A phenylalanine on a strand of the target, an RNA 2',3'-cyclic phosphodiesterase from Bacillaceae, meets all three CDR loops of the starting nanobody, at a site rich in lysine and arginine. All structures and outcomes here are model predictions rather than laboratory findings.

Target: MTNDAHYFIGIPIREDIQNWLAEWQEMLQRKGQVAYKSWTHVSDLHITLLFLGGVSENKITEIIEELQKMDGLEKFHVNIGTVGTFGKRSQPRVLWAGVEGNKVLNNLQEKVANTCAMFGFKKESRPYRPHITLAKKWDPSFAKELMLPESEEFLARKDMLVDHLVVYKIHPSKSPKYEIVTAIRLN

Starting nanobody: QVQLVESGGGLVQAGGSLRLSCAASGRTSNVLAMGWFRQAPGKEREIVGAIDFIDDDEYYADSVRGRVTISRDYAQNTVYLQMNSLKPEDTAVYYCAASNSFTFYEEDLVSEYSYWGQGTQVTVSS

Backbone model:
């Protein structure tokens, strides 16, 4: 057993959407009652499909080969917005940009999960909740409870074409920390 | 299957310290987070603290904040809970737990964990 690198499979965020969400992150940080220790680097913004965790070099190569064989994957659109949270309501663990419910996205996630299950990655028992993490790890030294700024900007939504998914390698000591290992096009 | 084995429990005087260990074995590639929970007699099982394996983000319940530390040994698939300044109300069975998700949607963290150890008793005397 070695200290294997960590990988996940996800959908990268188009540059104009990245810039839009970075503006959200900047505004949220300036307002003083949105207190997080870790803000996602703009280049690291993504929609997660499946976390793999630690994976050997041989095994990730095999997983990528099987992902490339997936059939019937079509391009689709997702609607991104608004601001939400996971965890304790007063000090939520995760701050995110929402991804509206989407049957095609759910089917893609399930196909990815089924493919990786061939390699022993247990499928999530919980319903898939797509989102784009903006910040994590509440910092109580700045604020006792979350208060989102009152702004119509956080009510906005944007449409994004999804035309590929990627395998990410995680470099915990870097910023940005996610390396694209391979991309898998949708038709 | 993931197997979790706790050790390090016992009897300690108030103000004392204990270090709990949890060794994970089996199909650990699915484990993305581990946590420590406790259950006092007649009470619900509650989180003490957790660590995710993606970013090493740590969470601690308010009742123990500042008194406990979670750490991880990557080479041995082992998670530790260092508990200091122990109080009689810390008396409980302590459970190690593991999850195949690191994004926790709910306030009730117990429901987010799929694998559980047998528990180790910690007793803090006055």
């Amino acid at each position: 057993m070695t200290n294997d690198a960590h990988y996940f499979i996800g959908i990268p965020i188009r540059e104009d959407i990245q810039n839009w969400l970075a503006e959200w992150q900047e505004m949220l940080q300036r307002k003083g009652q949105v207190a997080y220790k870790s803000w996602t680097h703009v280049s690291d913004l993504h929609i997660t499909l499946l976390f793999l965790g630690g994976v050997s070099e041989n095994k990730i190569t095999e997983i990528i080969e099987e992902l490339q064989k997936m059939d019937g994957l079509e391009k689709f659109h997702v609607n991104i917005g608004t601001v939400g949270t996971f965890g304790k309501r007063s000090q939520p663990r995760v701050l995110w940009a929402g991804v509206e419910g989407n049957k095609v996205l759910n089917n893609l996630q399930e196909k990815v999960a089924n493919t990786c299950a061939m390699f022993g990655f247990k499928k999530e028992s919980r319903p898939y909740r797509p989102h784009i993490t903006l910040a994590k790890k509440w910092d109580p030294s700045f604020a006792k409870e979350l208060m989102l700024p009152e702004s119509e900007e956080f009510l906005a939504r944007k449409d994004m074409l999804v035309d590929h998914l990627v395998v990410y390698k995680i470099h915990p000591s870097k910023s940005p920390k996610y390396e694209i290992v391979t991309a898998i096009r949708l038709n | 299957q993931v197997q979790l084995v706790e050790s390090g429990g016992g009897l300690v005087q108030a103000g004392g310290s204990l270090r709990l260990s949890c060794a994970a074995s089996g199909r650990t590639s699915n484990v993305l987070a581990m946590g420590w929970f406790r259950q006092a007699p007649g009470k619900e099982r509650e989180i003490v603290g957790a660590i995710d394996f993606i970013d090493d983000d740590e969470y601690y319940a308010d009742s123990v904040r500042g008194r406990v530390t979670i750490s991880r040994d990557y080479a041995q698939n082992t998670v530790y809970l260092q508990m200091n300044s122990l109080k009689p109300e810390d008396t409980a069975v302590y459970y190690c737990a593991a999850s195949n998700s690191f994004t926790f949607y709910e306030e009730d963290l117990v429901s987010e964990y799929s694998y559980w150890g047998q528990g180790t008793q910690v007793t803090v005397s006055s």

That phenylalanine is the target's Phe51. Numbering is sequential along each chain and follows no antibody scheme. Each variant mutates the working design, the best binder so far, and is compared with it.

Q: What do D57Q and Y105L do? In CDR2, Asp57 forms a salt bridge with target Lys136 and touches Lys137; in CDR3, Tyr105 lies against target Phe86, Arg126 and Arg129.

A: The modelled interaction gets much weaker, and no reliable pose emerges. Losing the charge, the ring or both could be responsible.

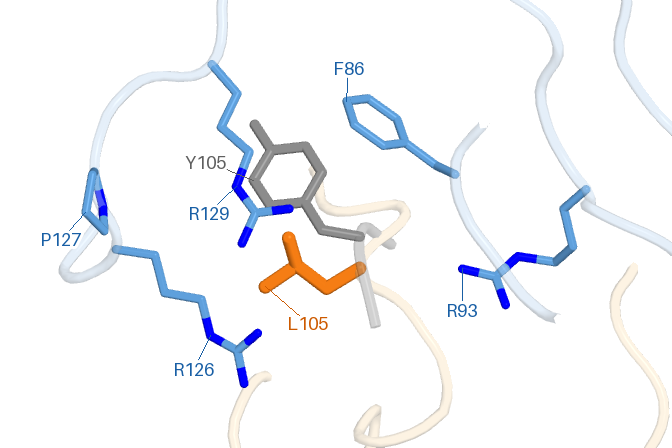
Y105L near target Phe86, Arg126 and Arg129, with the old side chain gray, the new one orange and target residues blue. These views use one predicted model apiece and draw its polar contacts as dashes; the description keeps to bonds found in a majority of the models.

Q: What about S29T with Y105R, replacing that tyrosine and a CDR1 serine that grazes target Leu52 and Phe121?

A: The pair is predicted to be harmless but is not kept. Thr29 remains peripheral. Arg105 retains the tyrosine's partners and hydrogen-bonds to the backbone of target Gly87 and Pro127, perhaps offsetting repulsion from the nearby arginines.

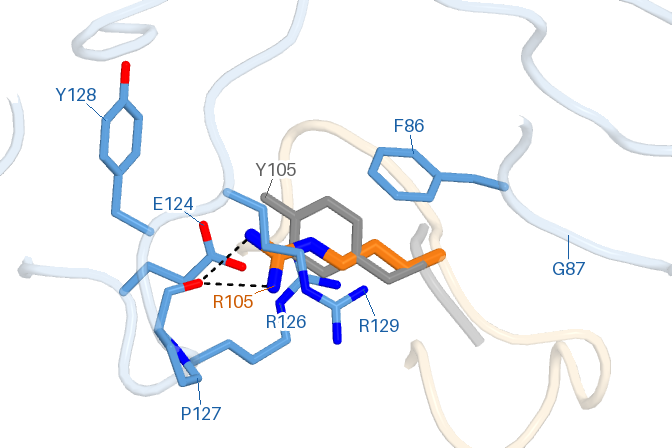
Y105R with target Phe86, Gly87, Arg126, Pro127 and Arg129.

Q: And if Y105R comes with D55N, in CDR2, where Asp55 pairs with target Lys136 and Lys177?

A: This is predicted to diminish binding sharply, leaving the pose uncertain. Since Y105R was tolerated alongside S29T, suspicion falls on D55N: a neutral amide cannot balance the lysines' charge.

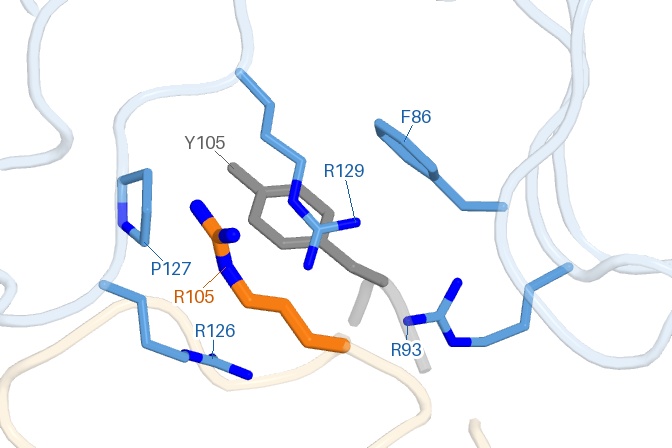
Y105R with target Phe86, Arg126 and Arg129.

Q: How do S101I, T103A and E107D fare in CDR3? Ser101 hydrogen-bonds to target Glu124 and Arg126, Thr103 touches target Phe86, and Glu107 reaches target Lys88 and the Arg89 backbone.

A: The variant is about level by the score and is set aside. Ile101 swaps hydrogen bonds for packing, Ala103 loses Phe86 but keeps a backbone bond to target Arg126, and the shorter Asp107 loses Arg89. The lost contacts seem dispensable or compensated.

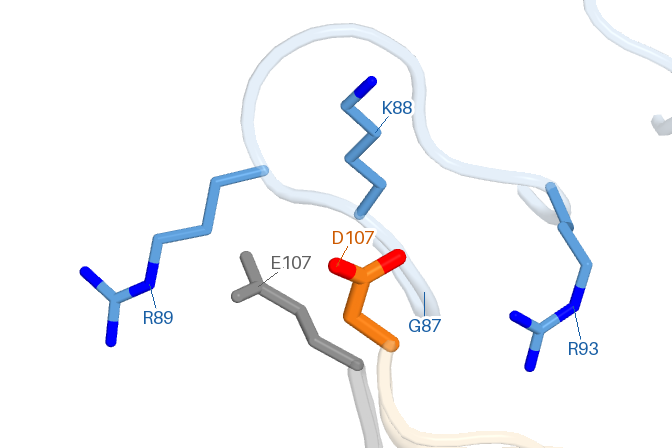
E107D beside target Lys88 and Arg89.

Q: What follows from D52H and Y105H, given CDR2 Asp52's salt bridge to target Lys136 and Tyr105's packing on target Phe86?

A: They are predicted to be very harmful, and no dependable pose is found. Histidine lacks the negative charge that suits lysine and is smaller than tyrosine, so either mutation might be the cause.

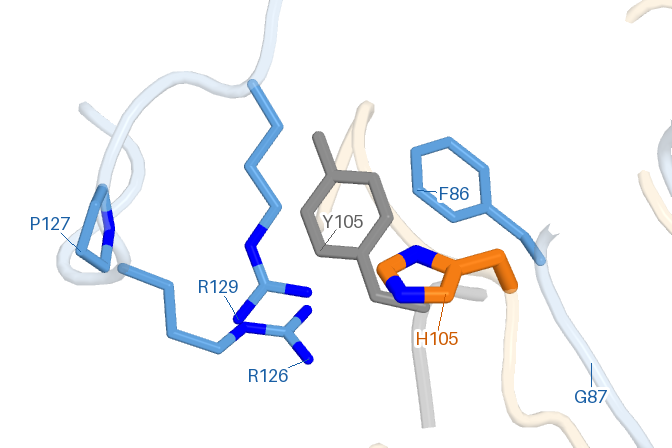
Y105H near target Phe86, Arg126 and Arg129.

Q: What if S29L, at the serine skimming target Phe121, accompanies D57Q, at the aspartate paired with target Lys136?

A: The modelled interaction gets weaker, with no trustworthy pose. Both variants carrying D57Q have lost ground, hinting that the charge matters, though leucine's bulk could also contribute.

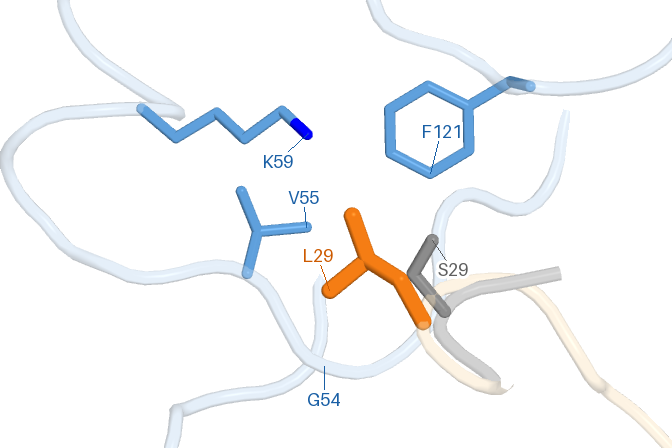
S29L near target Gly54, Lys59 and Phe121.

Q: How about R27N and F53K? Arg27 in CDR1 hydrogen-bonds to the backbone of target Gly120, while Phe53 in CDR2 bonds through its own backbone to target His6.

A: Predicted binding hardly moves, and the starting sequence stays. Both new residues merely brush those partners, suggesting that neither bond is essential.

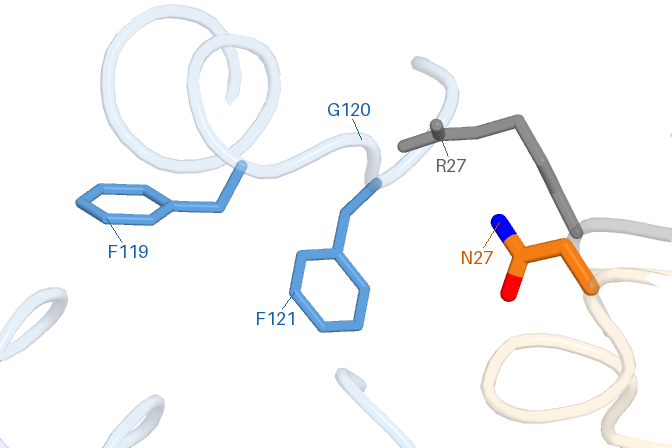
R27N beside target Gly120 and Phe121.

Q: What comes of F53L and T103V, where the old residues make backbone bonds to target His6 and Arg126, respectively?

A: They are predicted to be harmless and are left behind. Both bonds survive, as backbone contacts often can. Valine, shaped like threonine, still rests on target Phe86.

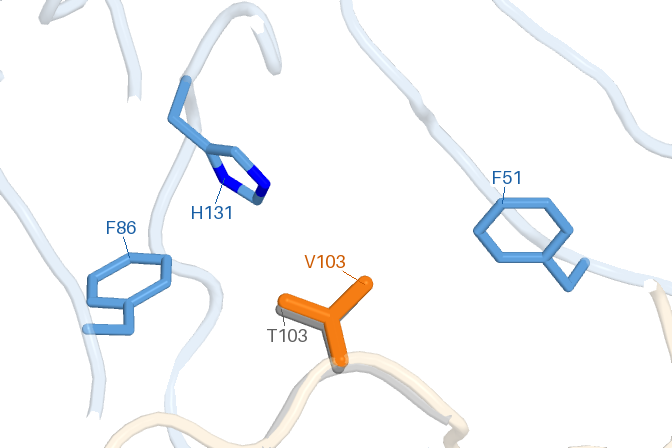
T103V with target Phe51, Phe86 and His131.

Q: And L32I with L109F? Leu32 in CDR1 leans on target Phe51, and Leu109 in CDR3 on target Arg93.

A: The modelled interaction stays about as strong, so neither is adopted. Ile32 still gives Phe51 a hydrophobic partner, while Phe109 finds no lasting contact. Binder Asp57 trades target Lys136 for Arg93, possibly an even exchange.

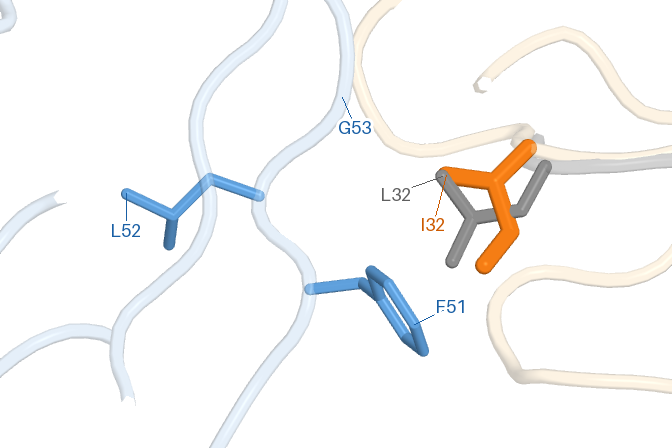
L32I beside target Phe51.

Q: What do N30G and D55E bring? Asn30 in CDR1 bonds to the target's Gly120 backbone and touches its Phe121; Asp55 bridges target Lys136 and Lys177.

A: Together they are predicted to boost binding, and they enter the working design. Gly30 gives up most of its contact. Glu55 keeps the salt bridges while reaching target Ile170 and hydrogen-bonding to Tyr178. Extra length with the same charge is a plausible reason, though the glycine may contribute.

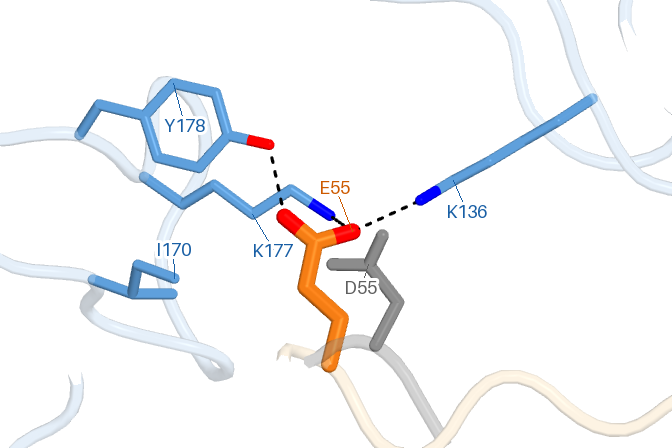
D55E among target Lys136, Ile170, Lys177 and Tyr178.

Q: What happens with I54S and S101I? Ile54 in CDR2 covers target Phe51 and makes a backbone bond to His6; Ser101 bonds to target Glu124 and Arg126.

A: The variant is neither superior nor inferior by the score and is dropped. Ser54 leaves Phe51 but packs against His6 and hydrogen-bonds to it, which may compensate. Ile101 again packs against the serine's partners.

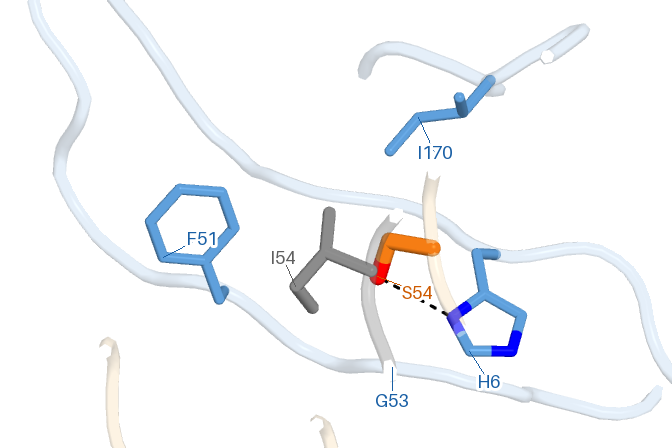
I54S with target His6 and Phe51.

Q: Suppose S101I is combined with F102Y and L109R? Ser101 has those same bonds, Phe102 sits against target Phe51, and Leu109 now lacks a stable partner.

A: The trio is predicted to be helpful and is carried forward. Ile101 packs against target Glu124, Tyr102 preserves the ring contact, and Arg109 stays unengaged. Nearby, binder Glu106 gains a backbone bond and Asp108 a salt bridge, both to target Arg93. The loop may settle differently, but no single mutation can be credited.

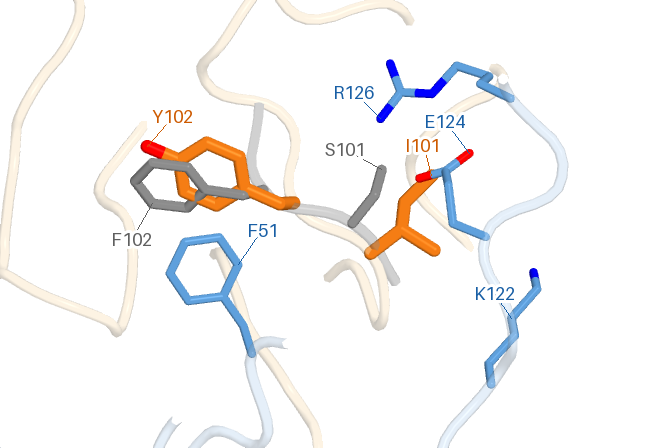
F102Y and S101I with target Phe51, Glu124 and Arg126.

Q: What of I101N, E107Y and E112Q in CDR3? Ile101 touches target Glu124, Glu107 grazes target Arg93, and Glu112 forms a salt bridge with target Arg126.

A: By the score, this variant is far inferior. Asn101 hydrogen-bonds to Glu124, Tyr107 lies on Arg93, and Gln112 retains only a hydrogen bond to Arg126. Removing acids from a loop facing so much positive charge may cost more than the new contacts return.

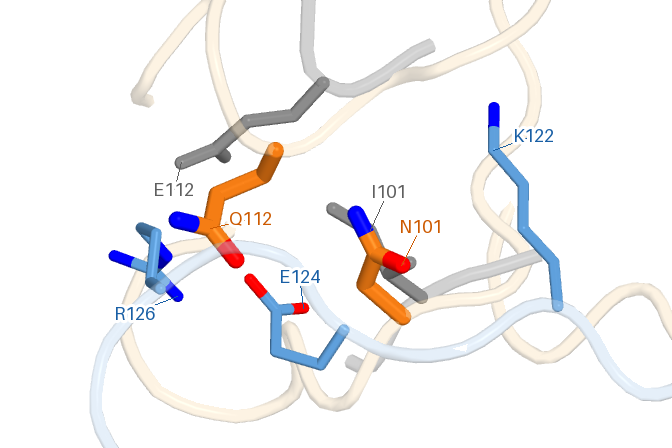
I101N and E112Q near target Glu124 and Arg126.

Q: Where do F53L and D108N lead, with Phe53's backbone bonded to target His6 and CDR3 Asp108 paired with target Arg93?

A: The modelled interaction gets much stronger, and both join the working design. Leu53 keeps the backbone bond, while Asn108 loses steady contact. Target Arg93 now meets binder Phe104 and the backbone of Glu58, and binder Tyr105 reaches target Val94. F53L made little difference earlier, so releasing Arg93 may allow a better fit, but that comparison involved a different background.

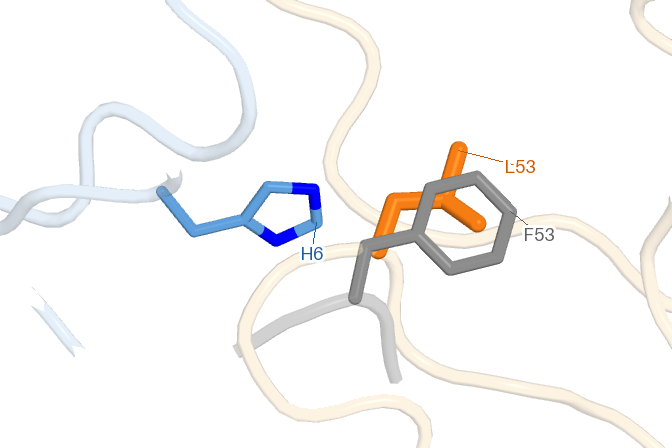
F53L beside target His6.

Q: What results from L53M and Y102F? Leu53's backbone binds target His6, and Tyr102 contacts target Phe51 and, through its backbone, Arg126.

A: They are predicted to be harmless, and the working design stands. Met53 keeps its bond. Phe102 loses the Arg126 bond but still meets Phe51, suggesting that the hydroxyl is not essential.

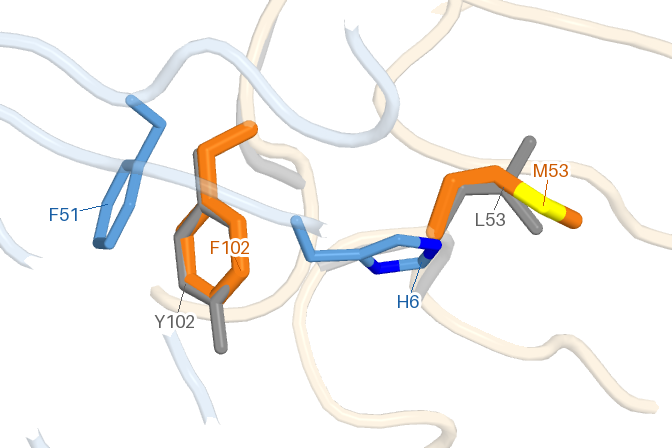
L53M and Y102F with target His6 and Phe51.

The best design overall carries N30G, F53L, D55E, S101I, F102Y, D108N and L109R. It is far superior to the start by the score, and its interface is predicted with confidence.

Final nanobody: QVQLVESGGGLVQAGGSLRLSCAASGRTSGVLAMGWFRQAPGKEREIVGAIDLIEDDEYYADSVRGRVTISRDYAQNTVYLQMNSLKPEDTAVYYCAASNIYTFYEENRVSEYSYWGQGTQVTVSS

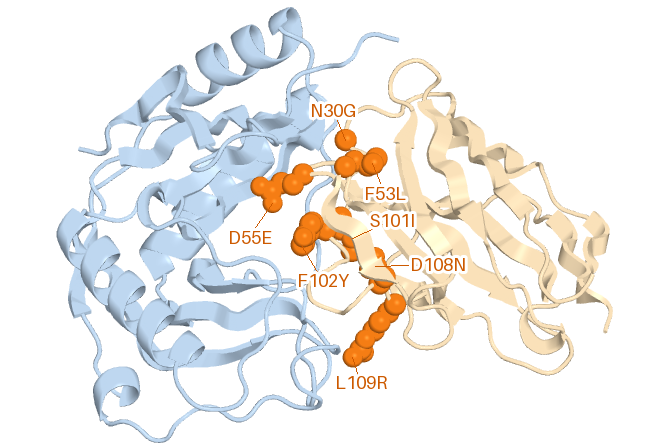
The final complex, with the target pale blue, the binder pale orange and mutated side chains as orange spheres.

The predictions favor acidic side chains facing this target's basic residues: binder Glu55 and Asp57 at target Lys136, Lys177 and Lys137, and binder Asp62, Glu106 and Glu112 at target Lys88, Arg129 and Arg126, respectively. They also favor hydrophobic cover for target Phe51, supplied by binder Leu32, Ile54 and an aromatic ring at 102, and a long or large side chain such as binder Tyr105 against target Phe86. Binder position 53 works through its backbone and accepts varied side chains.

The predictions argue against removing acids at binder positions 52, 55, 57, 107 and 112, though each loss came with other mutations. Not every salt bridge needs saving: the best modelled fit has neutral Asn108, with target Arg93 held by packing and backbone hydrogen bonds.